Q: Here are the two chains I'm starting from.
Target, a PIN domain-containing protein from Gammaproteobacteria: MNLVVDASVALKWFFREREDEDDVEPALALLADIGNDHCRLWQPPHFLAEVAAVLAREKPEAARDDLTDLRLLQWQIVDNQFTYELAIDLSIRLRHHLFDTLYHAAAMRTGDAILVTADETYFNKARHLGGIVLLSDFPQSLP
Starting binder, a minibinder of 94 residues: MERLKKILKLIGDFFESLSPIVKAFAKIFKSYLEDGSSSEELTKELLKALKDLDIRKEDIEYYRNKGESFTNPQAKPQVFFLLRLMRYALEEQR

This is the structural model for those sequences.
Amino acid sequence: MNLVVDASVALKWFFREREDEDDVEPALALLADIGNDHCRLWQPPHFLAEVAAVLAREKPEAARDDLTDLRLLQWQIVDNQFTYELAIDLSIRLRHHLFDTLYHAAAMRTGDAILVTADETYFNKARHLGGIVLLSDFPQSLP
Amino acid sequence: MERLKKILKLIGDFFESLSPIVKAFAKIFKSYLEDGSSSEELTKELLKALKDLDIRKEDIEYYRNKGESFTNPQAKPQVFFLLRLMRYALEEQR
């Protein structure tokens, strides 16, 4: 199965308890599925930078170590014109930030991959288009 | 899955002489593959086992450094998983 995760999911791996950081256990369970070789991870090119920016701001003492750890997870890069064109269309249609719609577009353009997100705002805007699941429902909502 | 069993053995062999932590992780993960338990159940069992092992900051540092030198790309996601579980277990002890 092919997956894309956005920064909202990845941040669950690095923050135990913030007021808004629920779903840590589902996020850890997602890592079990990736390590189980049942899931292959695909990411747009800005993924690492987006996570790094949050780590540098919120936990600067551990940011370098955490980013180094994240690269152990390994993923394929999705970087093609059709993905960017779709991301632009989604951004316009949903009136939503392009860097968020890039994750969804990468999933939709990658062998029917599914975006796993913890961002309820984007999920509610985009759920009618398919190719997206909420982290709290993973993996129970997968086909 | 035979491939995943080989990956888990490789992780165990790479770390085996060093810690009961890796032995507990590999044993529980292998049982999960054989039982067909959910990934949520696996995660809870692993956290319980790691909490009982009294994880320390030095352990996390050690496995991070070993993980960076580990060259088998198929095993790296499991090392990341182990590191996240150890961090979570350490924070639960506080």
Where do they meet?

A: On a mostly helical face of the target. Its greasy part includes Trp13, Phe14, Leu28, Leu31, Ala32, Leu70, Leu72 and Leu73; around it lie acids such as Glu25, Asp37, Asp65 and Asp69, plus the base Arg16. In the starting model, binder Phe80 covers much of the greasy part, while binder Arg64 and Arg84 pair with target Asp69. Structures and outcomes alike are computed; no measured affinity supports any of them.

Q: I'm deciding whether to order the variant with p.Leu42Phe on helix 3 and p.Tyr88Phe and p.Glu91Gly on helix 5. Does it bind better or worse than the baseline, the starting design?

A: Neither; it's predicted to be about the same, so the baseline stays. Phe42 gains contact with target Ala32, and Phe88 keeps Tyr88's hold on Val24 and Leu28 while adding Trp13 and Arg16. Gly91, though, nearly loses Glu91's contact with Arg16, and binder Arg3 gives up its salt bridge with Asp37. Gains and losses may offset each other.

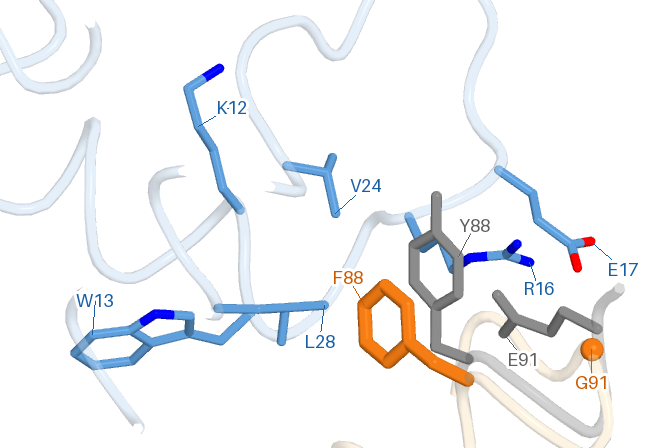
Binder edits p.Tyr88Phe and p.Glu91Gly near target Trp13, Arg16, Val24 and Leu28, with old side chains gray, new ones orange and target residues blue. The close-ups each come from a single predicted structure, whose polar contacts are dashed; the text goes by what most predictions agree on, which may be fewer bonds.

Q: If p.Glu40Leu on helix 3, p.Glu68Gln on helix 4 and p.Phe81Tyr on helix 5 were made together, would the binder lose grip on the target?

A: No, its predicted grip would tighten, and all three edits join the baseline. Glu40 hardly met the target; Leu40 rests on Glu25 and Ala29. Gln68 keeps Thr68, adds a hydrogen bond to its backbone and reaches Leu72. Tyr81 keeps Leu31 and Ala32 but drops Leu28. Leucine's greasy surface probably suits Ala29 better than a charge does, but the round can't divide the credit.

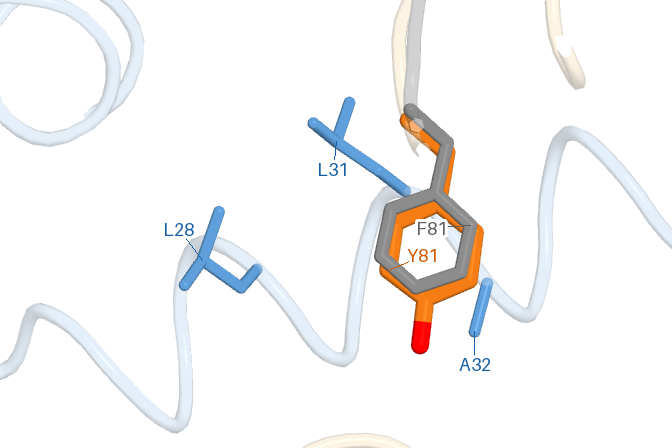
Binder edit p.Phe81Tyr beside target Leu28, Leu31 and Ala32.

Q: Could p.Phe29Tyr on helix 2 with p.Gln93Arg on helix 5 boost the binder's avidity for the target?

A: Yes, the prediction is that it likely boosts binding, and both edits are kept. The contacts don't explain why. Phe29 touched target Asn36, whereas Tyr29 only grazes Ala32, and residue 93 has no steady target contact before or after. Elsewhere binder Arg3 gains contact with Asp37, while Gln68 loses Leu72.

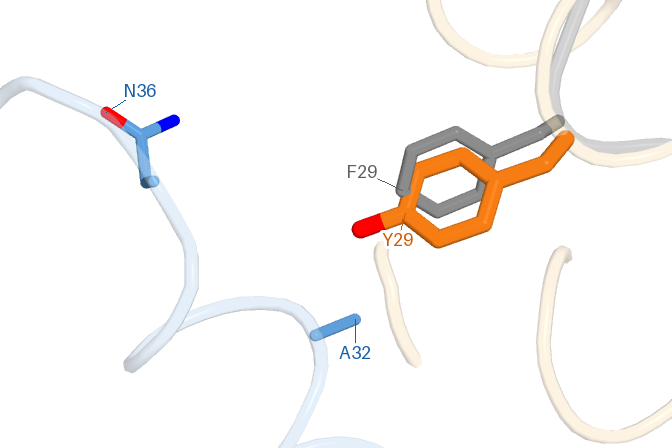
Binder edit p.Phe29Tyr with target Ala32 and Asn36.

Q: Gain, loss or no change from p.Pro77Thr, on helix 5?

A: Gain, by prediction, and this edit stands alone, so the credit is its own. It enters the baseline. Pro77 met only target Leu73; Thr77 keeps that and adds Ile34 and Gly35. Binder Arg64 also gains a salt bridge with Asp65. The wider contact of a small side chain is a plausible reason.

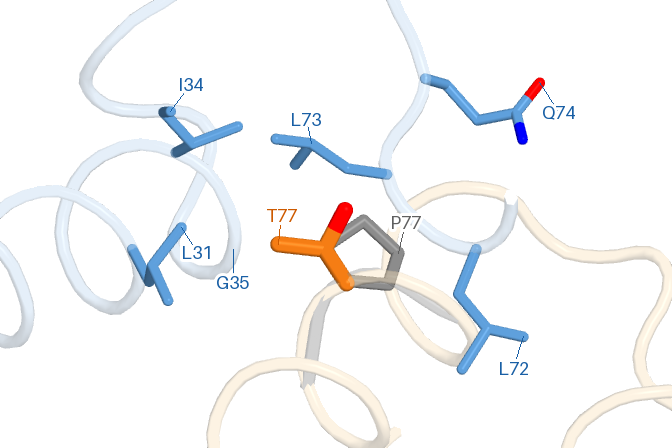
Binder edit p.Pro77Thr near target Ile34, Gly35, Leu72, Leu73 and Gln74.

Q: Would p.Phe14Asn on helix 1 with p.Phe80Met on helix 5 hurt the binder's grip on the target?

A: No, predicted binding should hold steady; the baseline is unchanged. Binder residue 14 has no steady target contact either way. Met80 keeps nearly all of Phe80's contacts, from Trp13 and Phe14 to Leu70 and Leu72, losing only Leu73. Methionine is also large and greasy, which probably lets it stand in.

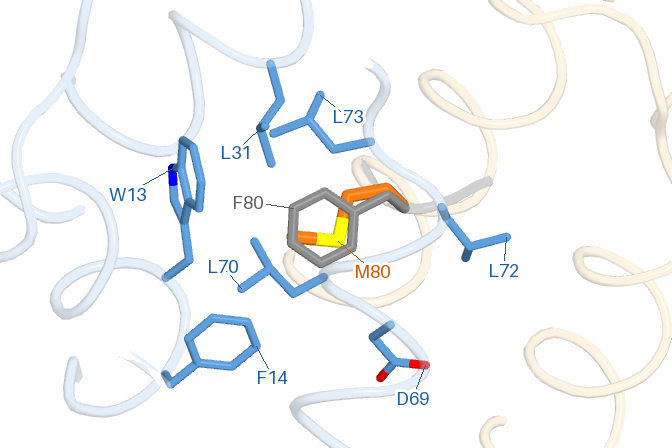
Binder edit p.Phe80Met among target Trp13, Phe14, Leu31, Asp69, Leu70, Leu72 and Leu73.

Q: How does p.Thr71Lys, in a loop, stack up against the baseline?

A: Roughly level, by prediction, so Thr71 stays. Neither side chain has a steady target contact, and the rest of the interface holds. The new positive charge probably sits too far away to matter much.

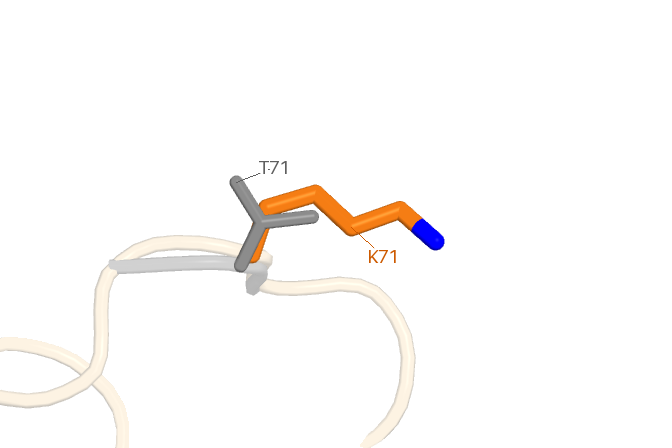
Binder edit p.Thr71Lys, with no target residue close enough to be drawn.

Q: I'm deciding whether to order p.Tyr88Leu, on helix 5. Better or worse than the baseline?

A: Neither; the model puts it about the same, and Tyr88 stays. Tyr88 rests on target Val24, Leu88 on Arg16 instead. Binder Arg84 loses its hydrogen bond to Trp13's backbone, while Arg87 gains a salt bridge with Asp66. One modest greasy contact seems to replace another.

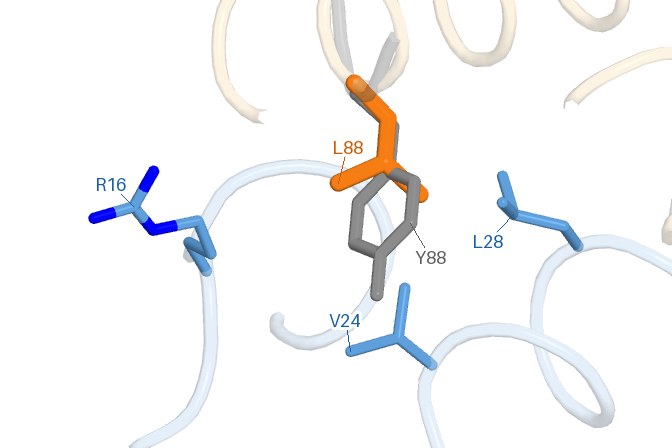
Binder edit p.Tyr88Leu near target Arg16, Val24 and Leu28.

Q: If p.Leu47Ile on helix 3 were made, would the binder lose grip on the target?

A: No, its predicted grip stays the same, and Leu47 remains. Both side chains lie against target Glu25, as might be expected of two greasy residues of equal size. Binder Glu92 gains a salt bridge with Arg16, without a predicted improvement.

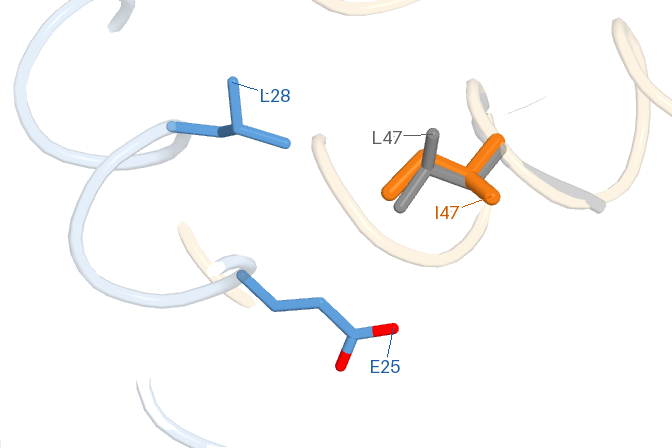
Binder edit p.Leu47Ile beside target Glu25 and Leu28.

Q: Could p.Phe25Gln on helix 2, p.Ser38Asp in a loop and p.Phe80Met on helix 5 together boost avidity?

A: No, they likely reduce binding, and the predicted drop is large. The baseline stands. The model no longer settles on a dependable placement for the binder, so new contacts can't be read. Binder Phe25 and Ser38 had no steady target contact. Met80 was tolerated alongside another edit earlier, so it is unlikely to explain the fall alone; polar Gln25 or charged Asp38 may disturb the binder itself.

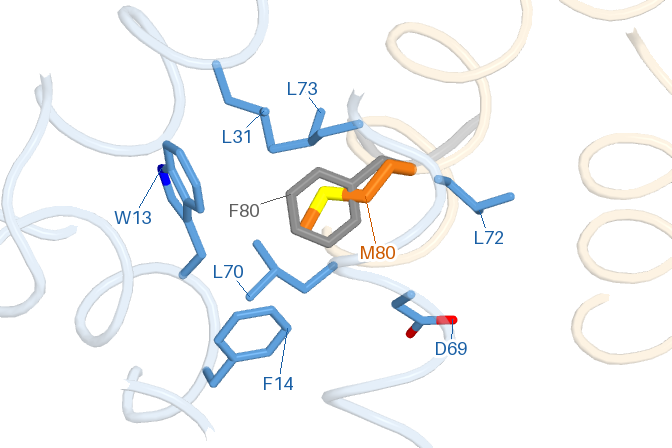
Binder edit p.Phe80Met with target Trp13, Phe14, Leu31, Asp69, Leu70, Leu72 and Leu73.

Q: Gain, loss or no change from p.Phe25Gln and p.Lys27Leu on helix 2 with p.Arg84Leu on helix 5?

A: Loss, by prediction, though a smaller one than in the previous round; none is kept. Arg84 had salt bridges with target Asp66 and Asp69 and a hydrogen bond to Trp13's backbone. Leu84 keeps only Trp13 and Leu28. Losing a charge that faces acids probably hurts, but Gln25 and Leu27, which have no steady target contact, may share the blame.

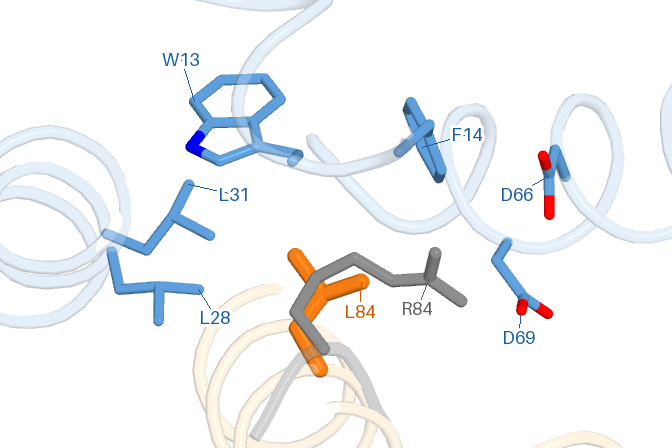
Binder edit p.Arg84Leu near target Trp13, Phe14, Leu28, Leu31, Asp66 and Asp69.

Q: Would p.Gln74Phe, p.Lys76Met and p.Tyr81Trp, all on helix 5, hurt the binder's grip?

A: Yes, the prediction is that they would weaken it greatly, so the baseline stays. Again no reliable placement emerges. Beforehand, Gln74 scarcely met the target, Lys76 lay on Leu72, and Tyr81 touched Leu28, Leu31 and Ala32. Three larger or greasier side chains may be too much change at once, but no single one can be blamed.

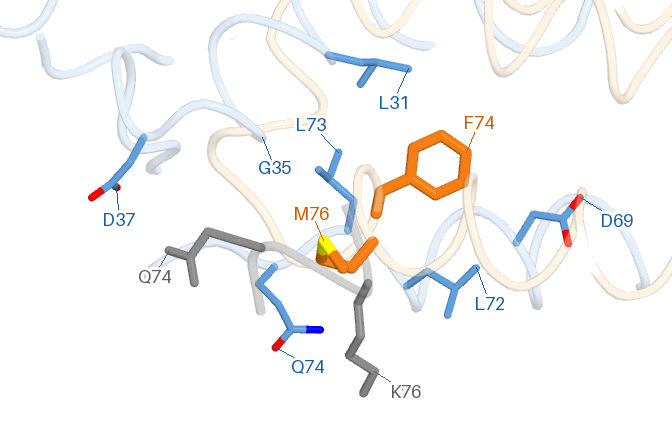
Binder edits p.Gln74Phe and p.Lys76Met, the variant laid onto the earlier design's pose, with target Gly35, Asp37, Leu72, Leu73 and Gln74.

Q: How does p.Arg56Thr, in a loop, stack up against the baseline?

A: Roughly level, by prediction, and Arg56 is retained. Neither side chain has a steady target contact, which probably explains why little changes. Elsewhere, binder Tyr88 and Glu92 both pick up polar links to Arg16, with no predicted benefit.

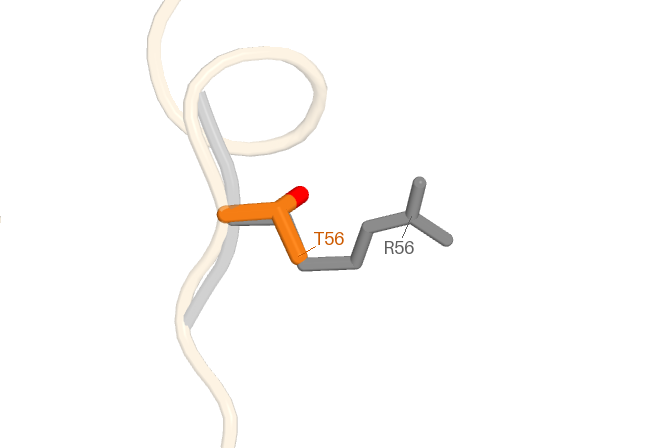
Binder edit p.Arg56Thr, with no target residue close enough to be drawn.

Q: I'm deciding whether to order p.Leu40Arg on helix 3 with p.Lys76Met on helix 5. Better or worse than the baseline?

A: Worse; predicted binding drops sharply, and neither edit is kept. Leu40 touched target Glu25, Pro26 and Ala29; Arg40 has no steady contact, despite the acid nearby. Met76 still lies on Leu72. Losing leucine's greasy contact is the likelier cause, though the pair was never separated.

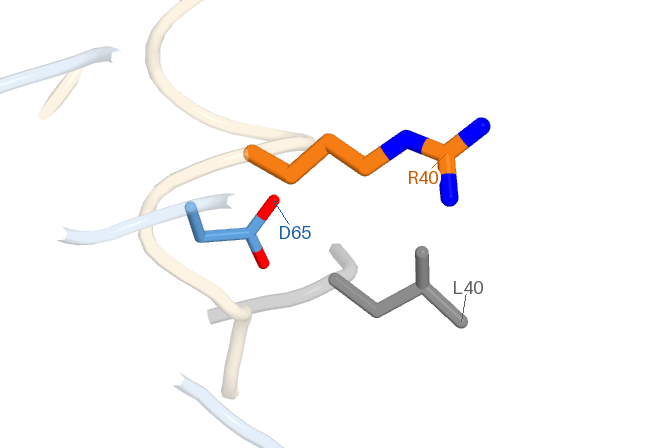
Binder edit p.Leu40Arg, the old binder laid onto the new pose, with target Asp65.

Q: If p.Lys76Arg, p.Phe80Asn and p.Tyr81Trp on helix 5 were made, would the binder lose grip on the target?

A: Yes, its predicted grip would loosen greatly, and the baseline holds. Phe80 covered Trp13, Phe14, Leu31, Asp69, Leu70, Leu72 and Leu73; Asn80 keeps only Leu72. Arg76 stays on Leu72, and Trp81 keeps Leu31 and Ala32. A small polar side chain in a greasy patch is the likeliest reason, but the other two edits aren't cleared.

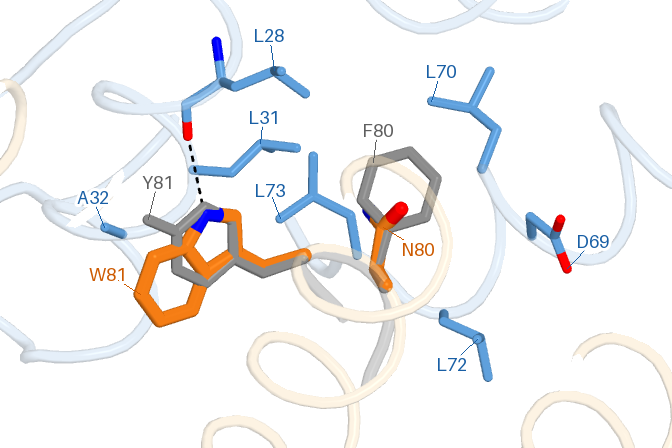
Binder edits p.Phe80Asn and p.Tyr81Trp with target Leu28, Leu31, Ala32, Asp69, Leu70, Leu72 and Leu73.

Q: Could p.Gln78Phe, on helix 5, boost avidity?

A: No, predicted binding likely stays level, so Gln78 remains. Gln78 both touches target Gly35 and hydrogen-bonds to its backbone; Phe78 keeps the touch and loses the bond. Binder Gln74 gains a hydrogen bond to that same backbone, which may compensate.

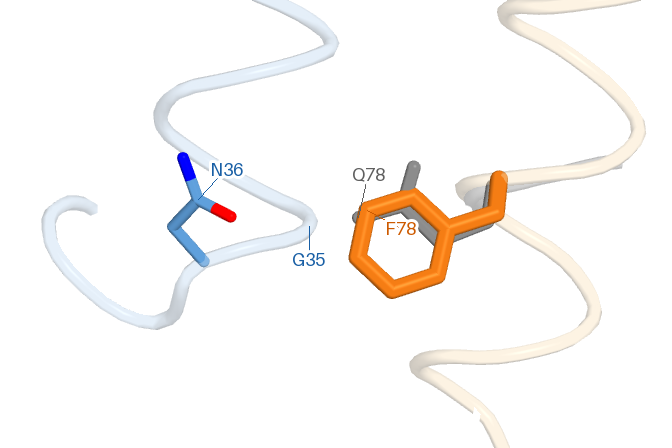
Binder edit p.Gln78Phe beside target Gly35 and Asn36.

Q: Gain, loss or no change from p.Gln78Arg, p.Phe80Met and p.Arg84Gln, all on helix 5?

A: No change, by prediction; none is adopted. Arg78 keeps Gln78's contacts with Gly35. Met80 loses Leu70 and Leu73 but holds the rest of Phe80's patch. Gln84 loses the salt bridges yet keeps a hydrogen bond to Asp69 and contact with Leu31. That remaining polar link may soften the loss of charge.

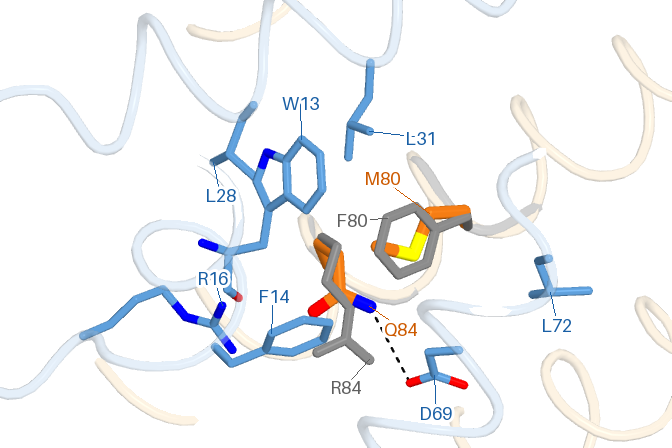
Binder edits p.Phe80Met and p.Arg84Gln near target Trp13, Phe14, Leu28, Leu31, Asp69 and Leu72.

Q: So which design comes out best?

A: The baseline carrying p.Glu40Leu, p.Glu68Gln, p.Phe81Tyr, p.Phe29Tyr, p.Gln93Arg and p.Pro77Thr. It is predicted to bind far better than the start, with a confidently modelled interface.
Final binder: MERLKKILKLIGDFFESLSPIVKAFAKIYKSYLEDGSSSLELTKELLKALKDLDIRKEDIEYYRNKGQSFTNPQAKTQVFYLLRLMRYALEERR

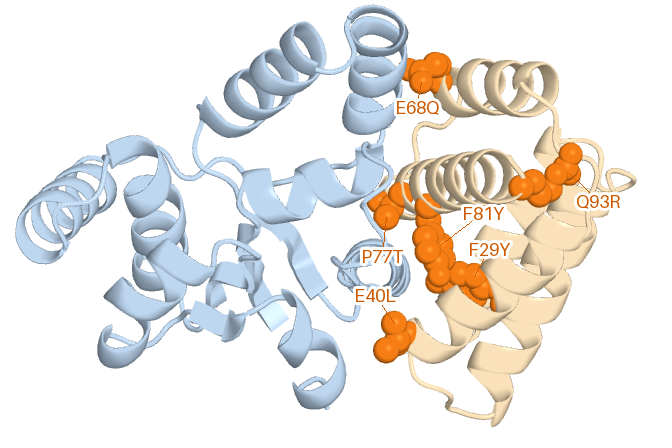
The whole final complex, target pale blue and binder pale orange, with the side chains that differ from the start as orange spheres.

Q: What does this target want from a binder?

A: The predictions favor a large greasy side chain at binder position 80, over Trp13, Leu31, Leu70 and Leu72: phenylalanine, with methionine tolerated in company, while asparagine came with a large loss. Position 40 favors leucine by Glu25 and Ala29; arginine there coincided with a collapse. Position 77 favors threonine over proline, the clearest single lesson.

At 84, arginine suits Asp66 and Asp69; glutamine can pass, but leucine came with a loss. Arg64 makes similar pairings with Asp65 and Asp69, though it was never varied. Positions 47, 78 and 88 look forgiving of the changes tried.

Be wary at 76 and 81: every change to Lys76, and every tryptophan at 81, came in a round with a large predicted loss, always with other edits. Be careful, too, with binder residues that never touch the target: both rounds with p.Phe25Gln fared worse, perhaps because Phe25 supports the binder's own fold.